Side-chain preferences of a minibinder against a Kordia prophage protein

The target is a prophage protein from Kordia, or possibly one domain of it. Its binding site joins a helical surface, rich in hydrophobic side chains, to neighboring strands and loops that carry several polar and charged residues.

Target sequence: MENKSIKTTFSLGKLYCSVFGHRYRVTKKVTSHINEYQCMLCNCEVTTDDKGKLTQLTPQLKDINETLTSFHKKKNHAF

Starting minibinder, 70 residues long: SRERALRRMGRSLRRVANAYKSKLLEAEKEGKEKDERFTRKIIKDIRDIGRMLASVDPNFDLDAFLKILN

Modelled complex:
Amino acid sequence: MENKSIKTTFSLGKLYCSVFGHRYRVTKKVTSHINEYQCMLCNCEVTTDDKGKLTQLTPQLKDINETLTSFHKKKNHAF
Amino acid sequence: SRERALRRMGRSLRRVANAYKSKLLEAEKEGKEKDERFTRKIIKDIRDIGRMLASVDPNFDLDAFLKILN
Repeated sequence: MENKSIKTTFSLGKLYCSVFGHRYRVTKKVTSHINEYQCMLCNCEVTTDDKGKLTQLTPQLKDINETLTSFHKKKNHAF
Repeated sequence: SRERALRRMGRSLRRVANAYKSKLLEAEKEGKEKDERFTRKIIKDIRDIGRMLASVDPNFDLDAFLKILN
């Protein structure tokens, strides 16, 4: 019963987003032009693609972004 | 080890460069100027990252890397 309620709440967020759109918030700054985002309602993850649009944050893109982020953090941290 | 980590980073960065170069060529072939401009902004960031890696890893071939992005 409790597990069904949790799953139902998560599913309602996805239904809401399919009708009314997502509510994204930045979760990681990858470069000056690439960010990662997560929807506050359904928890879907997206990132900036090569065209400046948002696309699904696949495991492949996550690995690419992590590579870029590690160098970005070191640049800023080192002054 | 630090040397092994730098090698892994270099391979990953080269793979990223190839991926974005392919996207740039696709945008140029299709005549999509806005997509091309945005991809070039990302490629500029990738070039800067390559220069940074070369500054800390003498075994990273910066010239070969930058040629990927030409």

The target's helical surface presents I64, T67, L68 and F71, while its loops present H33, D50 and K51. The binder meets the site with its first and second helices. Nothing described here was made or assayed, so all structures and outcomes are computed predictions. Each candidate is built from, and compared with, the best design so far, called the template.

1. The first candidate carries L13->Y/K41->S. In the template, L13 on helix 1 only grazes target T67 and L68, and K41 on helix 2 rests against target H33. Predicted affinity is lower. The candidate cannot be placed reliably on the target, and the effects of the two swaps cannot be separated.

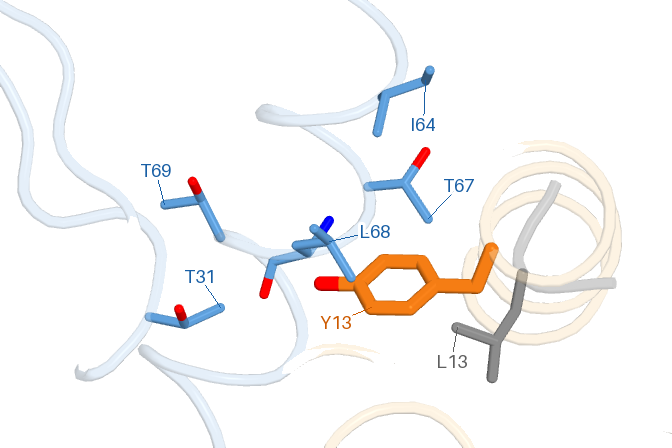
L13->Y, overlaid on the template's pose, with the old side chain in gray, the new one in orange and target residues, including T67 and L68, in blue. In every panel, a dashed line is a polar contact in that particular model; the discussion ignores those that don't recur across predictions.

2. M9->Y/F38->K replaces a helix 1 methionine that touches target F71 and a helix 2 phenylalanine that lies across target T48, D50, K51 and G52. This candidate is predicted to bind worse. Its pose is uncertain, but a lysine near target K51 could be repelled, and the tyrosine may also fit poorly.

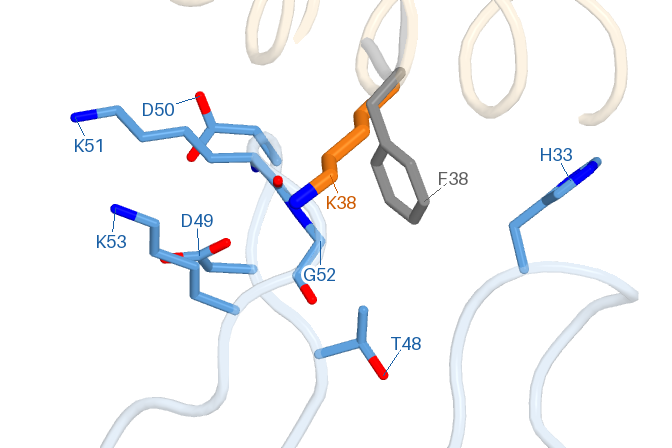
F38->K, overlaid on the template's pose, beside target T48, D50, K51 and G52.

3. K41->A, made alone, trims the side chain that meets target H33 to a methyl group. The calculation disfavors it. No dependable pose results, though the lysine's long aliphatic stem plausibly covers the histidine in a way that alanine cannot.

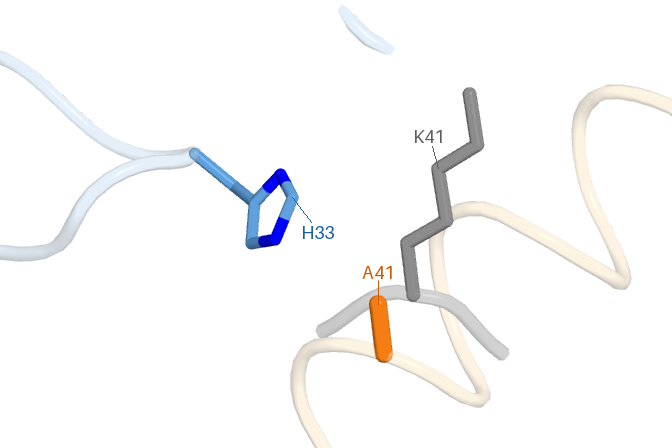
K41->A next to target H33.

4. V16->T alters a helix 1 valine seated against target I64 and L68. The candidate is expected to be a weaker binder. Its contacts are unresolved, but threonine has nearly the shape of valine, so the likely cost is burying a hydroxyl among hydrophobic groups.

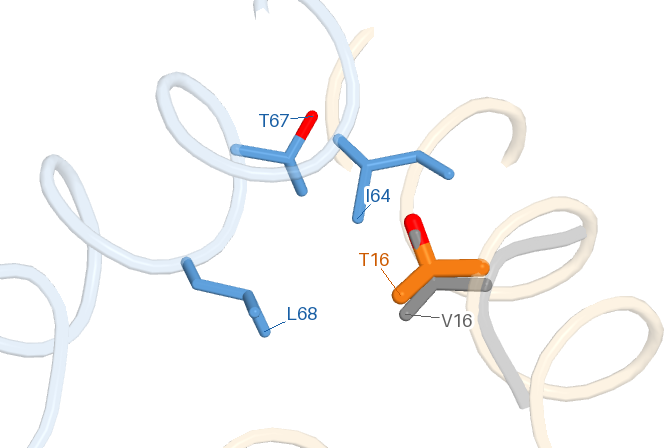
V16->T with target I64, T67 and L68.

5. In M9->L/D35->Q/I49->Y, the outgoing M9 touches target F71, while on helix 2, D35 touches target K51 and I49 meets target L68 and F71. Predicted affinity is much higher, and all three swaps enter the template. L9 stays against F71, Q35 keeps K51 and hydrogen-bonds to target D50, and Y49 extends its reach to target H72. Binder Y20 and I42 lose contact with D50, and T39 loses a backbone-to-backbone hydrogen bond to it. Removing a negative charge near D50 and covering more of the helical surface may both help, but no swap can be credited individually.

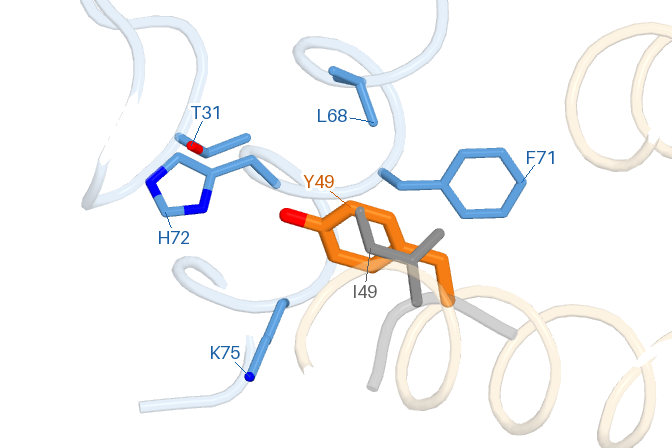
I49->Y among target L68, F71, H72 and K75.

6. A19->Y enlarges a helix 1 residue that scarcely reaches target I64. The calculation favors this swap, and it is carried forward. Y19 lies against target Q60, L61 and I64, and the neighboring binder Y20 gains contact with target D50 and I64. The ring probably buries surface that alanine leaves exposed.

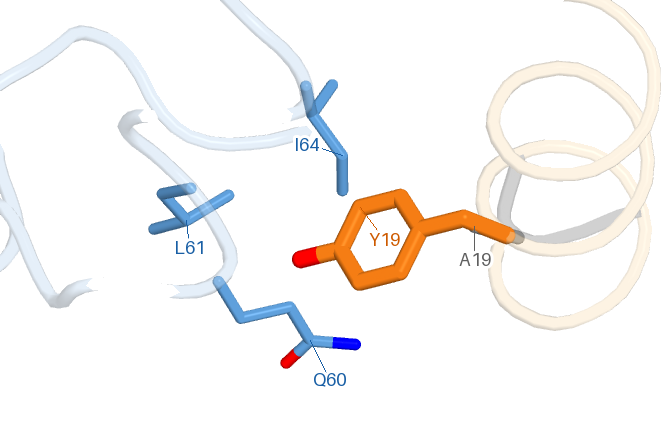
A19->Y with target Q60, L61 and I64.

7. Q35->E/F38->Y/K41->Y changes helix 2, where Q35 touches target K51, F38 spans target T48 and D50 through G52, and K41 meets target H33. The candidate is predicted to bind worse. Most contacts persist: Y38 gives up D50 but hydrogen-bonds to the H33 backbone, and binder T39 regains its backbone bond with D50. These changes do not explain the result, although E35 does return a negative charge to the vicinity of D50.

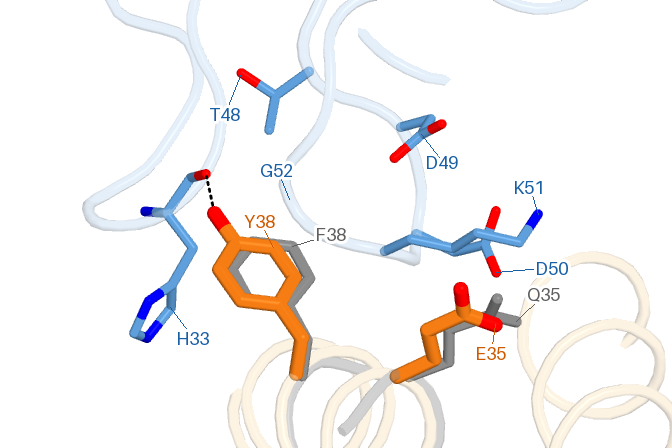
Q35->E/F38->Y near target H33, D50 and K51.

8. L13->W/Y20->V/I46->L comes next. In the current template, L13 touches target F71, Y20 contacts target D50 and I64, and I46 on helix 2 just brushes target L68. Predicted affinity is far lower. With no credible pose, crowding by tryptophan and loss of the Y20 ring remain only possible causes.

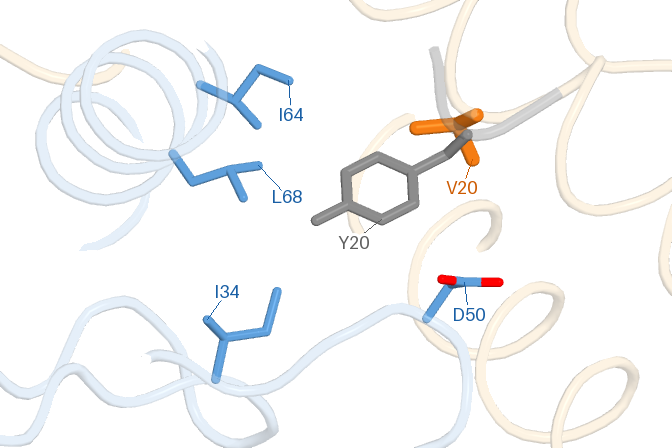
Y20->V, overlaid on the template's pose, with target I34, D50, I64 and L68.

9. K23->Y/K41->Q replaces two lysines, the first on helix 1 against target D50 and the second against target H33. A much weaker binder is expected. Both new residues keep those partners and binder F38 gains H33, but Y20 parts from target D50 and I64. That shift may contribute, as may the removal of positive charge beside the acidic D50.

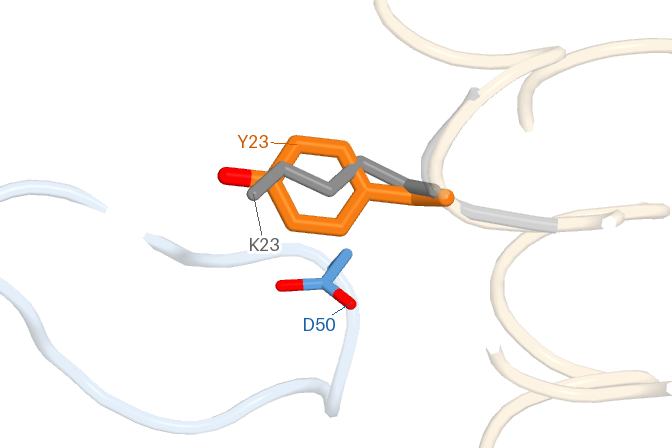
K23->Y beside target D50.

10. The single swap L13->F puts an aromatic ring where leucine touches target F71. It is strongly disfavored by the calculation. F13 still meets F71 and binder Y49 gains a hydrogen bond to target H72, while Y20 loses target D50. Such modest changes hardly account for so large an effect, but the rigid ring may be too bulky for the helices to settle together.

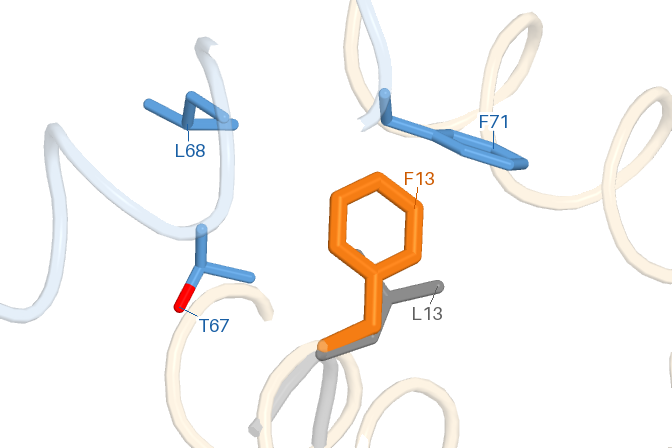
L13->F with target T67, L68 and F71.

11. V16->L/F38->T/M52->W involves separate parts of the site. V16 sits against target I64, T67 and L68, F38 covers the target's D50 loop, and M52 on helix 2 lies along target F71, K74 and K75. This candidate is predicted to bind far worse. Its placement is unreliable; overfilling at 16 or 52 and reduced coverage of the loop are all plausible causes.

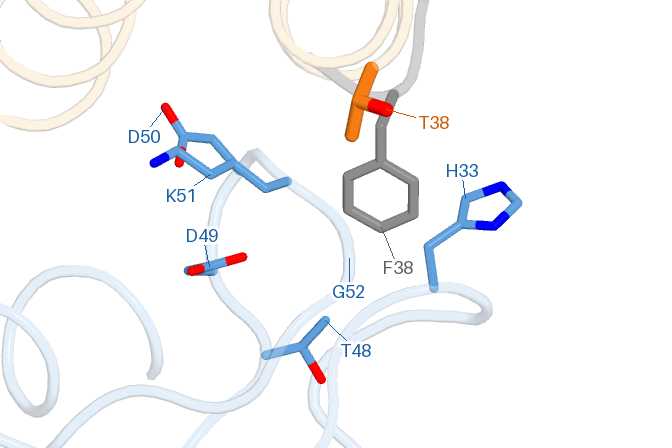
F38->T near target T48, D50, K51 and G52.

12. L9->S/Y20->D puts small polar residues where L9 meets target F71 and Y20 meets target D50 and I64. Predicted affinity drops sharply. No trustworthy structure emerges, but both swaps remove hydrophobic surface, and D20 could repel target D50.

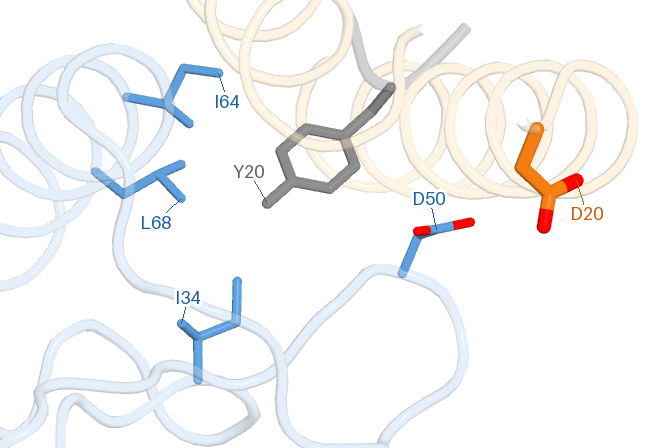
Y20->D, overlaid on the template's pose, with target I34, D50, I64 and L68.

13. F38->D alone exchanges the ring lying over target T48, D50, K51 and G52 for a short acid. The result is expected to be a much weaker binder. D38 makes only glancing contact with D50, and binder Y20 loses target D50 and I64. Binder R15 gains a salt bridge to target D63, while binder K32 approaches the like-charged K51. The aspartate probably gives up the ring's contacts without replacing them, and brings negative charge toward target D49 and D50.

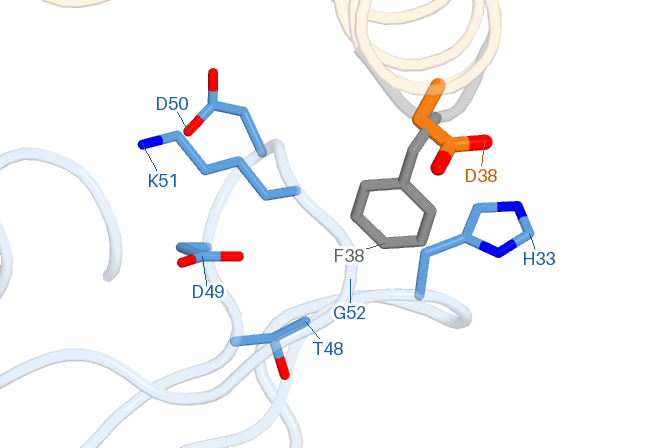
F38->D beside target T48, D49, D50 and K51.

14. S12->L/L13->Y enlarges adjacent helix 1 residues that contact target T67 and F71, respectively. The calculation heavily disfavors the pair. The binding mode is undetermined, but the result fits the idea that position 13 has little room for a ring. The part played by L12 is unknown.

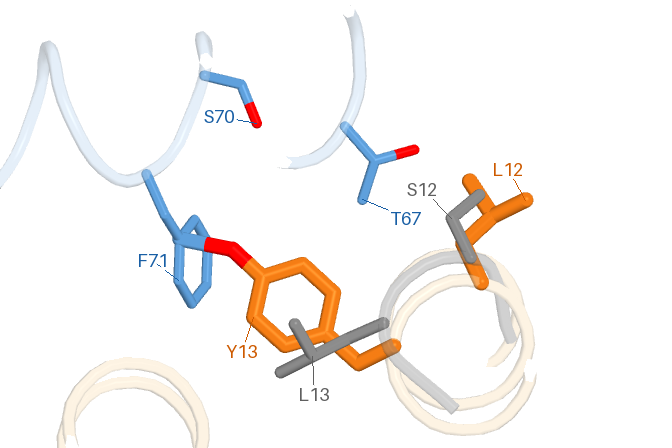
S12->L/L13->Y with target T67, S70 and F71.

15. V16->F/F38->Y/Y49->F alters the valine against target I64, T67 and L68, the phenylalanine on the target's D50 loop, and the tyrosine against target L68, F71 and H72. Predicted affinity is much lower. No pose is convincing enough to inspect. F16 is the largest change in size and may clash, though the hydroxyl added at 38 or removed at 49 could also matter.

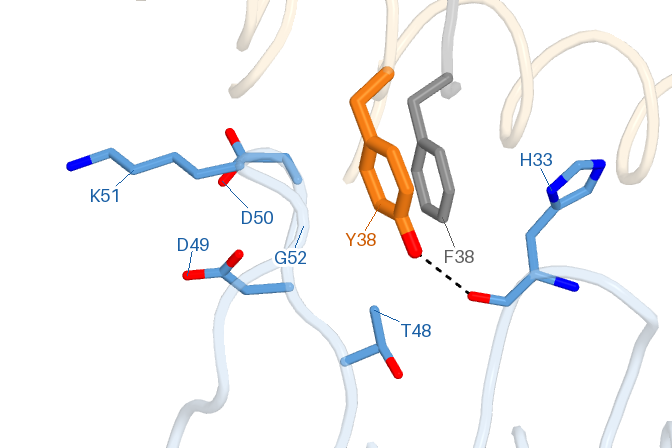
F38->Y with target H33, T48, D50 and K51.

16. Q35->W/F38->N changes the glutamine touching target K51 and the phenylalanine spanning target T48 and D50 through G52. The candidate is predicted to bind better and becomes the template. W35 lies against D50 and K51 and hydrogen-bonds to D50, while N38 bonds to the D50 backbone and touches K51. Binder Y20 loses target I64. Tryptophan may take over coverage of the loop, and asparagine, unlike aspartate, offers a neutral hydrogen-bond donor. Neither swap is made alone, so the gain belongs to the pair.

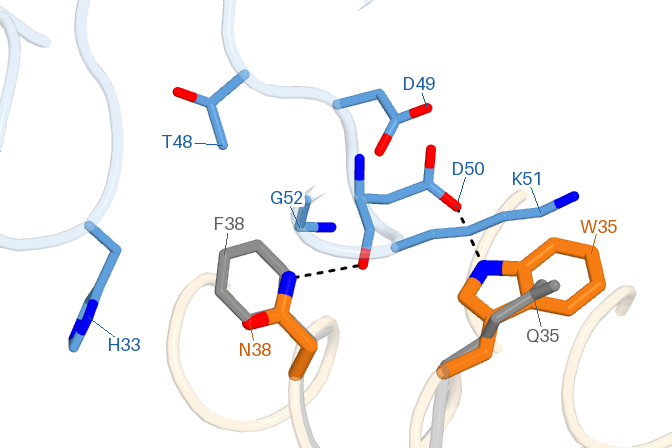
Q35->W/F38->N beside target D49, D50, K51 and G52.

17. In Y19->N/N38->D/M52->Q, the original Y19 contacts target Q60, L61 and I64, N38 bonds to the target D50 backbone, and M52 meets target F71, K74 and K75. A far weaker binder is expected. The pose is in doubt, but the swaps at 19 and 52 reduce hydrophobic surface, and a charged aspartate side chain cannot donate a hydrogen bond as asparagine does.

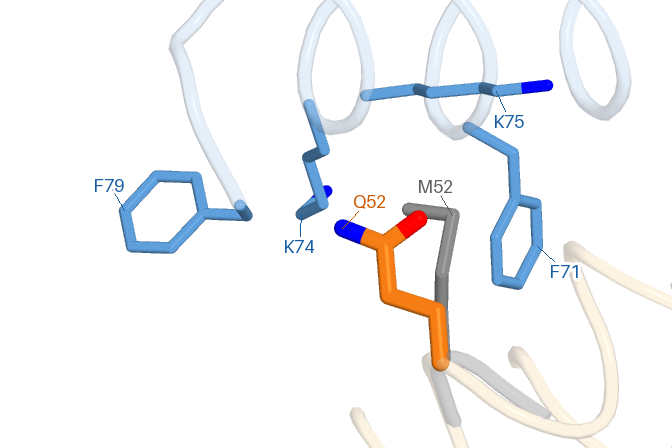
M52->Q, overlaid on the template's pose, with target F71, K74, K75 and F79.

The best design overall is candidate 16. It differs from the start by M9->L/A19->Y/D35->W/F38->N/I49->Y, has a confidently modelled interface, and is predicted to bind far better.

Final sequence: SRERALRRLGRSLRRVANYYKSKLLEAEKEGKEKWERNTRKIIKDIRDYGRMLASVDPNFDLDAFLKILN

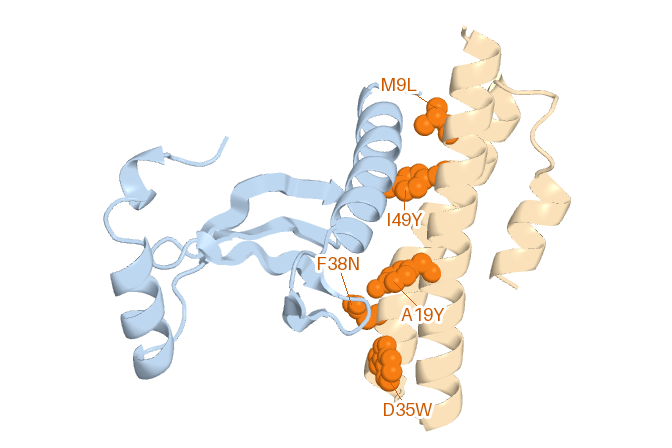
The whole final complex, with the target in pale blue, the binder in pale orange and the side chains that differ from the start as orange spheres.

Against the target's helical surface, the predictions favor closely fitted hydrophobic side chains. Binder L9, L13, Y49, M52 and L53 gather around target F71, and a compact, nonpolar V16 meets target I64, T67 and L68. Toward the ends of this surface, a large ring at binder position 19 covers target Q60, L61 and I64, and binder D48 forms a salt bridge with target K75.

At the target's loops, the predictions favor coverage combined with neutral hydrogen-bond donors. Binder W35 and N38, as a pair, engage D50 and K51, supported at D50 by Y20, K23 and T39, while a long lysine at 41 lies against target H33. The clearest things to avoid, each disfavored as a single swap, are phenylalanine at 13, threonine at 16, aspartate at 38 and alanine at 41. Combined swaps also argue, less directly, against other rings at 13, added bulk at 16 and further acids near target D50.